Researcher: The target is a 4Fe-4S ferredoxin-type domain-containing protein from Bacteria.
Target sequence: MAKTAKAHGTIVVDAERCKGCDICIHFCPPQVLRLSNRRNSLNHRVVELFDEEHCTGCEICAKVCPDMAIIEVYREVVR
Starting design, a 70-residue minibinder: SQEEAEEKVKEPVKEILNIIKENRKRGGISEKAKEEIKKNVDKIFDIFDKYGVSEDEAEDVLMKVIKQLQ

The two are predicted to dock like this:
Amino acid sequence: MAKTAKAHGTIVVDAERCKGCDICIHFCPPQVLRLSNRRNSLNHRVVELFDEEHCTGCEICAKVCPDMAIIEVYREVVR
Amino acid sequence: SQEEAEEKVKEPVKEILNIIKENRKRGGISEKAKEEIKKNVDKIFDIFDKYGVSEDEAEDVLMKVIKQLQ
Repeated sequence: MAKTAKAHGTIVVDAERCKGCDICIHFCPPQVLRLSNRRNSLNHRVVELFDEEHCTGCEICAKVCPDMAIIEVYREVVR
Repeated sequence: SQEEAEEKVKEPVKEILNIIKENRKRGGISEKAKEEIKKNVDKIFDIFDKYGVSEDEAEDVLMKVIKQLQ
């Protein structure tokens, strides 16, 4: 079922910075993030945007990451 | 109401941001600090539930409050 979103967004994750702490996952209001099966060179599971359709680009994940692993957030307001 | 929730989440949001600042200085986050952040996130969403705040409204509130407290 499609939601009426006020914006559509996406993120860019720096895989080597991510330590798989899942704080951003916990905090994400639409719950569009998960730990992927991909592991970085330090053997941490790296967070991924799995439900891109519902991401709004709100930047909350980037702002709360202790390791600053979310290096870009894009947001396009929908009318 | 969204305005009531906005006021009520300021304290747990502030706690989270302080913990994150402390852990950024140390170059990592302890398991204890992670658990404390998650506890405060739970409080925030419980507050949103109590005041009838939708997911879209919760997003707006969090963006605003985090910006104010950074």
Every structure and every outcome we discuss here is computed, not measured.

Researcher: Trial 1 makes I20→A/R24→K/I66→S, the first two in helix 1 and the third in helix 3. Would the variant bind the target better or worse than the starting design, our first baseline?

Modeller: Far worse, by prediction, so the starting design remains the baseline. In it, I20 lies against the target's V64, R24 hydrogen-bonds to the backbone of C65 and rests on P66 and M68, and I66 covers I60 and K63. The variant can't be placed with any assurance, so there are no new contacts to compare. Two substitutions trim nonpolar bulk from spots facing nonpolar target residues, which may be the trouble, but the three can't be separated.

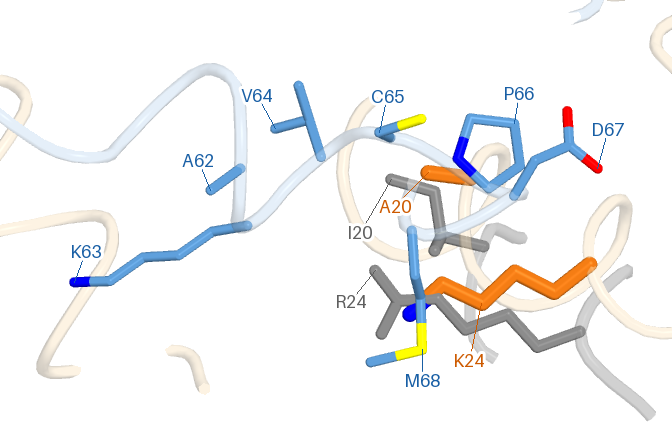
Close-up of I20→A/R24→K, with the binder's old side chains in gray, the new ones in orange and the target's A62, K63, V64, C65, P66, D67 and M68 in blue. In every panel, a dashed line is a polar contact in that particular model; the discussion ignores those that don't recur across predictions.

Researcher: Trial 2 returns to the starting design and makes I16→S in helix 1 with K34→R/F45→Y in helix 2. Does this make the association less stable?

Modeller: No, the association is predicted to become more stable, and this triple variant is the new baseline. S16 keeps only a faint touch on the target's F27, where I16 had packed. R34 still covers C21 and now reaches I23 too. Y45 stays on F27, gives up P29, and adds a hydrogen bond to F27's backbone. A plausible reason is that tyrosine keeps an aromatic ring on F27 while its hydroxyl supplies polarity. Still, the gain belongs to the trio, not to any one member.

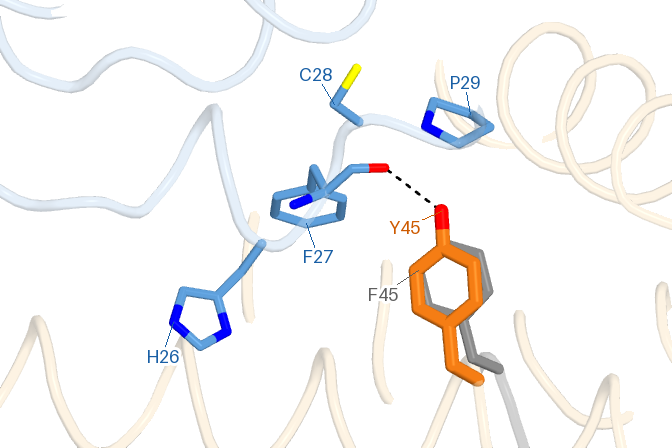
Close-up of F45→Y, with the target's H26, F27, C28 and P29.

Researcher: Trial 3 is a single substitution, E55→D, at the start of helix 3. Relative to the baseline, is it expected to raise or lower binding?

Modeller: Neither; predicted binding is about the same, and the baseline stands. E55 lies along the target's P29 and P30, and the shorter D55 has no lasting contact with the target. Losing one methylene probably costs the reach, and the prolines seem to add little here.

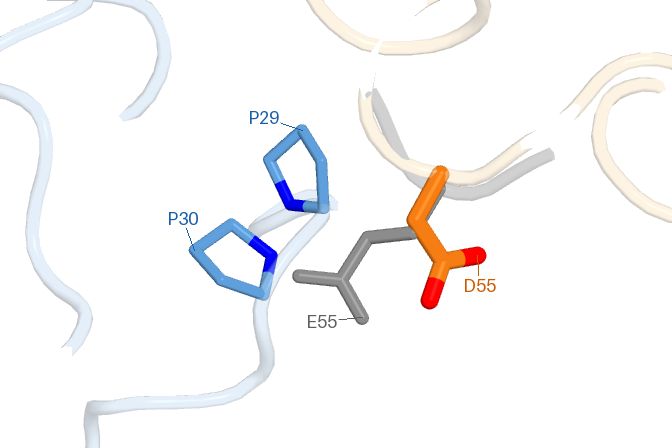
Close-up of E55→D, with the target's P29 and P30.

Researcher: Trial 4 pairs I20→R in helix 1 with G27→H in the loop that follows. What does that do to the strength of the complex?

Modeller: It weakens it greatly in the prediction, so the baseline is unchanged. I20 sits against the target's V64 and P66, while G27 only grazes K19. The modelled variant has no trustworthy placement. Arginine puts a charge where a nonpolar side chain met nonpolar residues, a likely problem, though G27→H could share the blame.

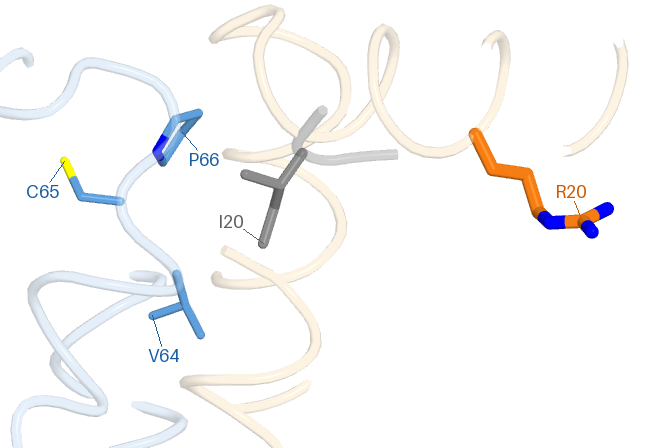
Close-up of I20→R, the variant laid onto the earlier design's pose, with the target's V64, C65 and P66.

Researcher: Trial 5 makes I20→V/R24→D in helix 1 and I37→L in helix 2. True or false: this variant would outperform the baseline?

Modeller: False; it is predicted to underperform, and the baseline holds. The whole binder shifts. V20 trades the target's V64 for I23 but keeps P66. R24 had hydrogen-bonded to the backbone of K63 and C65; D24 loses both bonds and sits near D67, another negative charge. L37 keeps I23 and adds H26. Elsewhere, K38 loses its salt bridge with D22. Repulsion between D24 and D67 is a reasonable suspect, but not an isolated one.

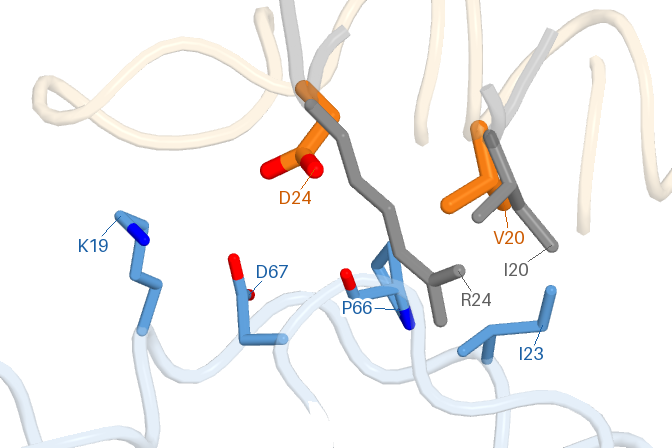
Close-up of I20→V/R24→D, the old binder laid onto the new pose, with the target's K19, I23, P66 and D67.

Researcher: Trial 6 makes S16→Y in helix 1 and D60→G/L62→Q in helix 3. Is that bad news for binding?

Modeller: Yes, predicted binding suffers badly, and the baseline stays. There, S16 barely reaches the target's F27, D60 forms a salt bridge with K6, and L62 covers I60. The variant has no reliable modelled position. It gives up a charge facing a lysine and a nonpolar side chain facing an isoleucine, and either might matter; the trial doesn't say which.

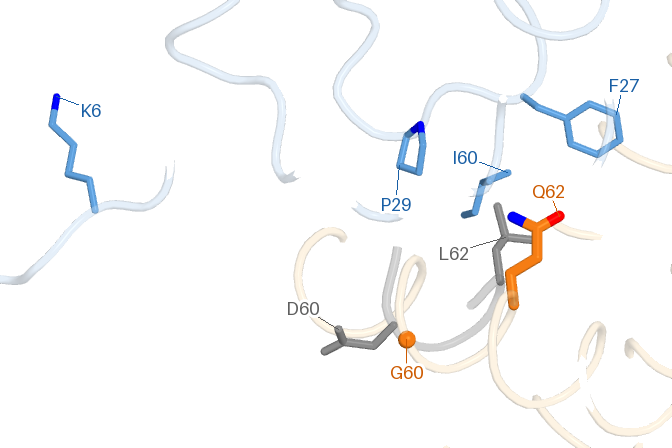
Close-up of D60→G/L62→Q, with the target's K6, F27, P29 and I60.

Researcher: Trial 7 makes L17→V in helix 1, Y45→E in helix 2 and E55→V in helix 3. Better or worse than the baseline?

Modeller: Worse, according to the prediction, so nothing is carried forward. L17 had only light contact with the target's K63 and V64, and V17 has none that lasts. V55 keeps P29 and P30. The largest local change is at 45: tyrosine's packing and hydrogen bond at F27 vanish, and E45 just brushes H26. A charged side chain with no ring is probably a poor substitute beside F27, though the substitutions came together.

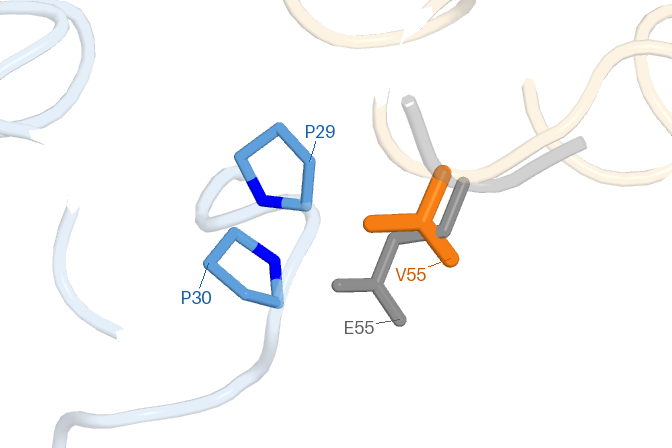
Close-up of E55→V, with the target's P29 and P30.

Researcher: Trial 8 is V41→I alone, in the middle of helix 2. Does it make the association less stable?

Modeller: No, predicted stability is about the same, and V41 stays in the baseline. Both side chains pack on the target's H26 and F27. Isoleucine is only one methylene larger and equally nonpolar, which fits the lack of change.

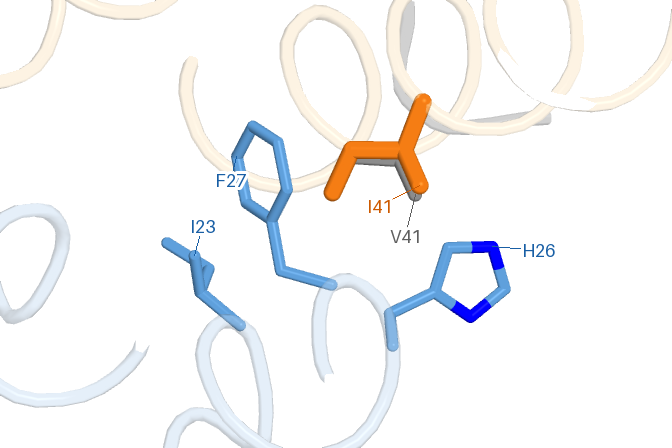
Close-up of V41→I, with the target's I23, H26 and F27.

Researcher: Trial 9 is K38→L, also alone and also in helix 2. Would it raise or lower binding?

Modeller: Raise it, most likely: the prediction is better, and L38 enters the baseline. K38 had a salt bridge with the target's D22 and lay on H26. L38 gives up the salt bridge, keeps H26 and adds I23. The inference is that nonpolar contact with I23 is worth more here than pairing with D22. As the only substitution, it earns the credit.

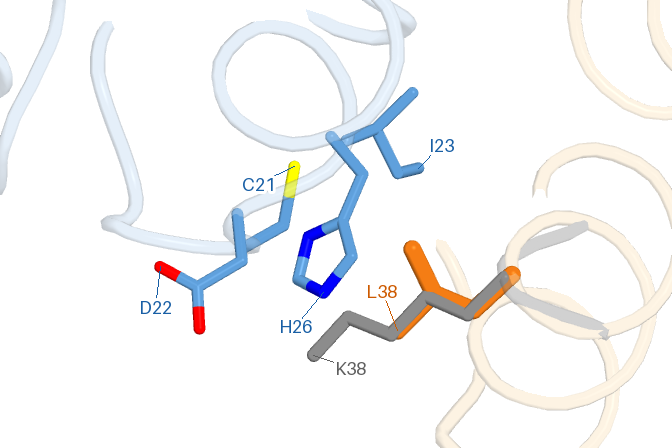
Close-up of K38→L, with the target's C21, D22, I23 and H26.

Researcher: Trial 10 combines R34→Y in helix 2 with E55→D in helix 3. What happens to the strength of the complex?

Modeller: It is predicted to weaken severely, and the baseline keeps R34 and E55. R34 hydrogen-bonds to the backbone of the target's C21 and packs on C21 and I23. Y34 holds nothing steadily, the pose shifts, and both L38 on I23 and Y45 on F27 are lost. Since E55→D was neutral alone on an earlier baseline, suspicion falls on R34→Y, perhaps because tyrosine lacks arginine's charge and length.

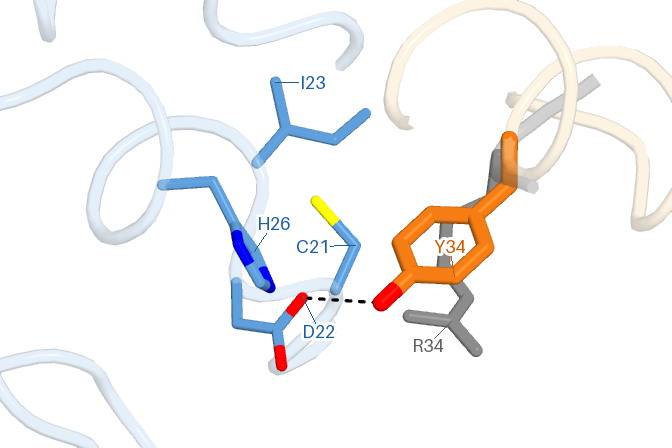
Close-up of R34→Y, with the target's C21, D22, I23 and H26.

Researcher: Trial 11 is L62→A alone, in helix 3. True or false: it would outperform the baseline?

Modeller: False; it is predicted to do worse, so L62 stays. L62 packs on the target's I60, and A62 hardly meets it. Alanine is nonpolar but small, so lost contact area is the likely cause, and here a single substitution carries the whole effect.

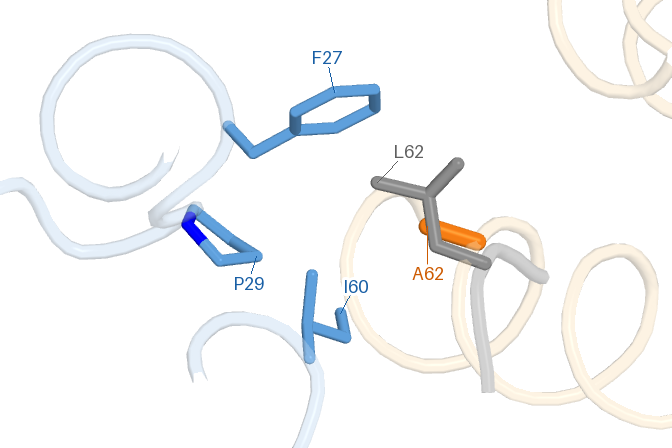
Close-up of L62→A, with the target's F27, P29 and I60.

Researcher: Trial 12 makes S16→V in helix 1 and L38→K in helix 2, the latter restoring the starting residue. Good or bad news?

Modeller: Bad news: binding is predicted to fall, and the baseline is kept. V16 packs on the target's F27, which S16 scarcely touched. K38 regains its salt bridge with D22 and keeps H26 but loses I23. D42 also gains a hydrogen bond to H26, so the variant loses despite several new contacts. That agrees with trial 9, where leucine was preferred at 38; the share due to S16→V is unknown.

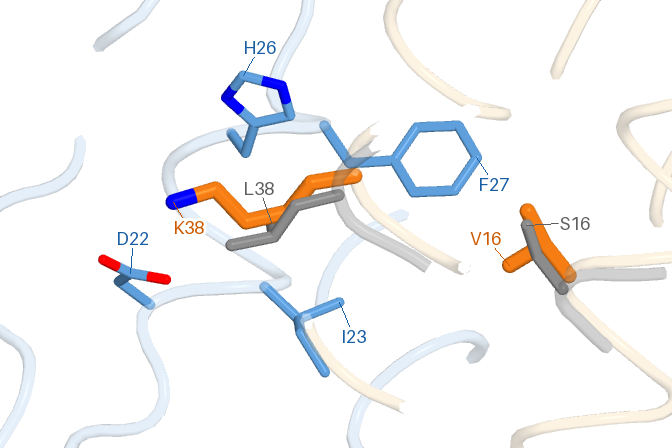
Close-up of S16→V/L38→K, with the target's D22, I23, H26 and F27.

Researcher: Trial 13 makes V41→I in helix 2 and L62→F/M63→E in helix 3. Better or worse than the baseline?

Modeller: Worse, the prediction says, and the baseline doesn't move. I41 keeps the target's H26 and F27, as before. F62 covers more than L62 did, adding F27 and P29 to I60. E63, however, loses M63's packing on C58 and I60. A negative charge suits nonpolar I60 poorly, which may outweigh the phenylalanine's extra contact, but the trial can't prove it.

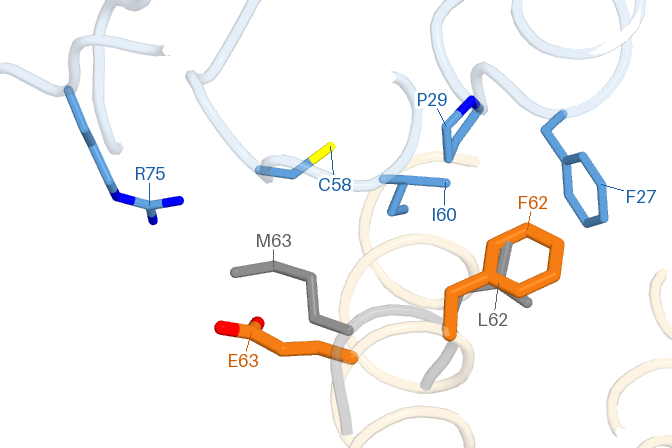
Close-up of L62→F/M63→E, with the target's F27, P29, C58, I60 and R75.

Researcher: Trial 14 is K8→E alone, near the start of helix 1. Would it be expected to raise or lower binding?

Modeller: Lower it, and by a lot, in the prediction; K8 remains. The contacts offer no explanation. K8 has no steady contact with the target, and the variant has no dependable pose to examine.

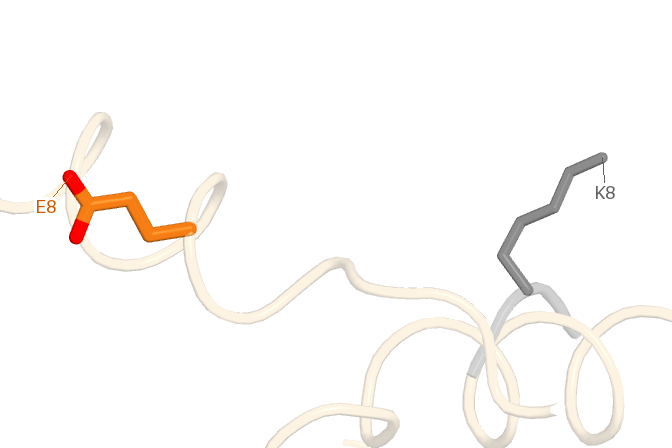
Close-up of K8→E, the variant laid onto the earlier design's pose, with no target residue close enough to be drawn.

Researcher: Trial 15 makes I37→A in helix 2 and D56→H/L62→Q in helix 3. Does the association become less stable?

Modeller: Yes, far less stable by prediction, and the baseline survives. I37 packs on the target's I23; A37 only brushes I60. H56 swaps D56's weak touches on T4 and K6 for one on K19. Q62 leaves I60 for I23 as the pose shifts, and R34 loses its hydrogen bond to C21's backbone. Less nonpolar surface at 37 and 62 is a fair explanation for the trio, without ranking its members.

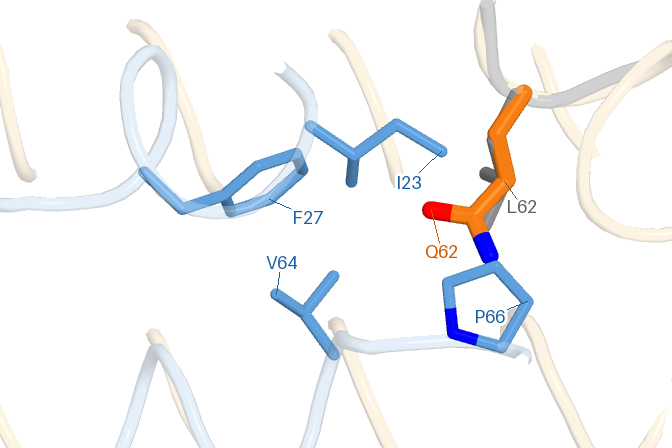
Close-up of L62→Q, the old binder laid onto the new pose, with the target's I23, F27, V64 and P66.

Researcher: Trial 16 makes N23→A late in helix 1 and K67→N near the end of helix 3. What does the pair do to the strength of the complex?

Modeller: It strengthens it, the model predicts, and both substitutions join the baseline. A23 touches the target's P66 as lightly as N23 did. K67 had no steady contact, whereas N67 hydrogen-bonds to K63. A neutral polar side chain is probably easier to place near that lysine than another positive one. The pair was tested together, so the credit remains shared.

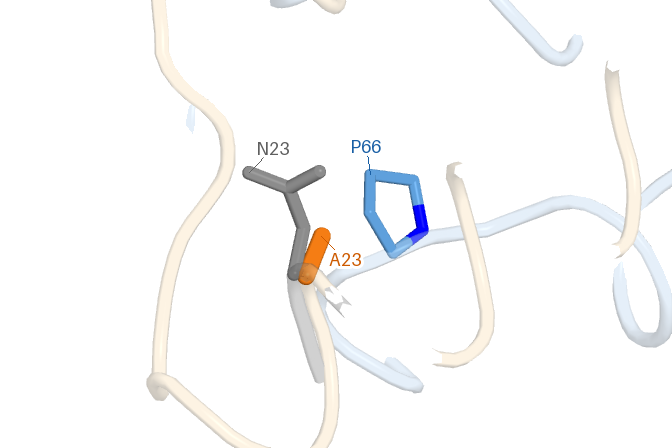
Close-up of N23→A, with the target's P66.

Researcher: Trial 17 makes K8→E in helix 1 and A58→K/M63→L in helix 3. True or false: it beats the baseline?

Modeller: False; the two are predicted to tie, so the baseline stays. E8 makes no steady contact, and K58 only grazes the target's P29. L63 keeps C58 and I60 and adds K63, while E55 loses P29 and P30. One nonpolar side chain replacing another at 63 fits a neutral result. K8→E, so costly alone in trial 14, does no net harm in this company, and the contacts don't say why.

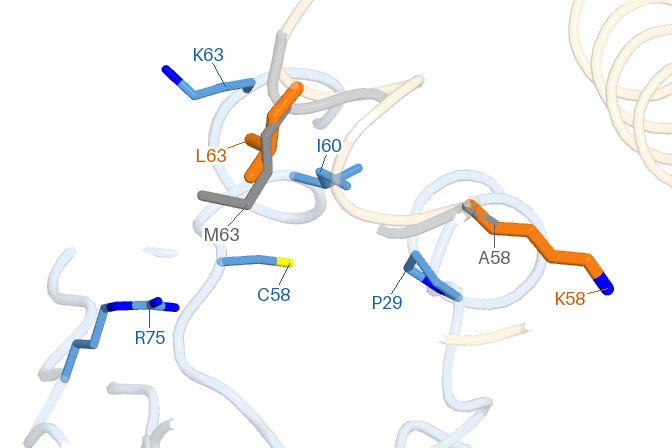
Close-up of A58→K/M63→L, with the target's P29, C58, I60, K63 and R75.

Researcher: Trial 18 is D60→E alone, in helix 3. Is it bad news for binding?

Modeller: No, it's neutral news: predicted binding is about the same, and D60 is retained. D60 has a salt bridge with the target's K6, and E60 has no steady contact, although the charge is the same. That salt bridge therefore appears to contribute little on its own.

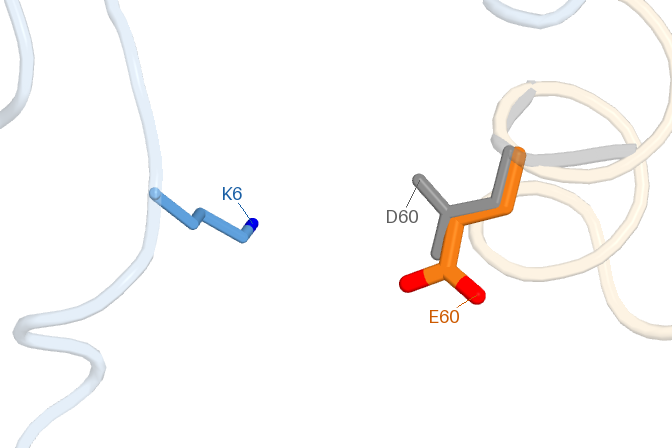
Close-up of D60→E, with the target's K6.

Researcher: Trial 19 makes A58→K/M63→L, leaving K8 alone. Better or worse than the baseline?

Modeller: Neither; the prediction is about the same, and the baseline is unchanged. K58 finds no steady partner. L63 packs on the target's I60 and K63 but gives up C58, while I44 loses F27 and E55 loses both prolines. Leucine's similar nonpolar character may offset those losses.

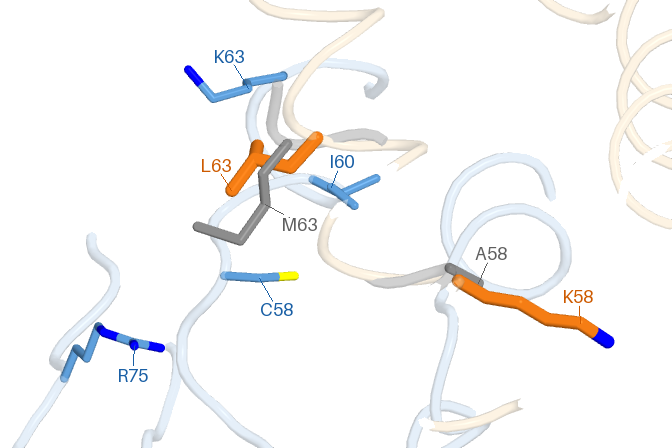
Close-up of A58→K/M63→L, with the target's C58, I60, K63 and R75.

Researcher: So which design is the overall best?

Modeller: The one from trial 16, predicted to bind far better than the start. It carries I16→S/N23→A/K34→R/K38→L/F45→Y/K67→N.
Final design: SQEEAEEKVKEPVKESLNIIKEARKRGGISEKAREEILKNVDKIYDIFDKYGVSEDEAEDVLMKVINQLQ

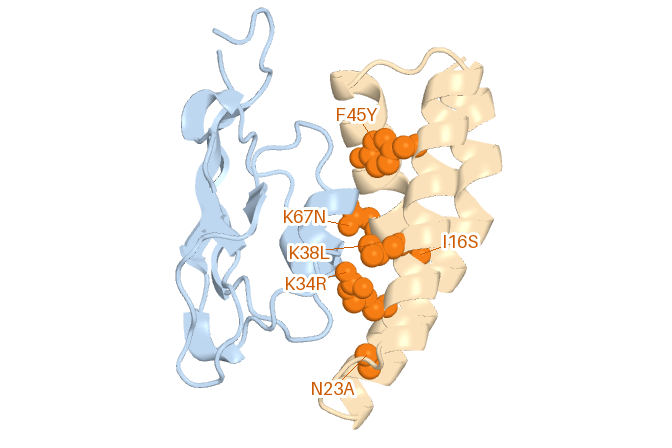
The whole final complex, with the target in pale blue, the binder in pale orange and the side chains that differ from the start as orange spheres.

Researcher: What does this target want from a binder?

Modeller: The predictions favor a nonpolar core with polar contacts placed around it. In helix 2, position 38 gives the clearest lesson: leucine, against the target's I23 and H26, is preferred to a lysine paired with D22. Position 41 accepts valine or isoleucine on H26 and F27. Position 37 also faces I23, and alanine there appeared only in a losing group.

In helix 3, position 62 needs nonpolar bulk against I60. Alanine alone is worse, glutamine appears only in losing groups, and phenylalanine's extra contacts did not rescue its group. Position 63 takes methionine or leucine; glutamate is doubtful.

Among the polar contacts, arginine at 34 and tyrosine at 45 look favorable near C21 and F27, and asparagine at 67 near K63, though each arrived in company. Tyrosine at 34 and glutamate at 45 look risky. In helix 1, keep isoleucine at 20 and arginine at 24, by V64 and P66: every change tried there lost, always in a group.

Not every contact matters equally. Changing E55 or D60 to the other acid, alone, cost contacts but no predicted binding. And K8 is a caution: glutamate there was very costly alone yet neutral in a group, so the predictions support no firm rule.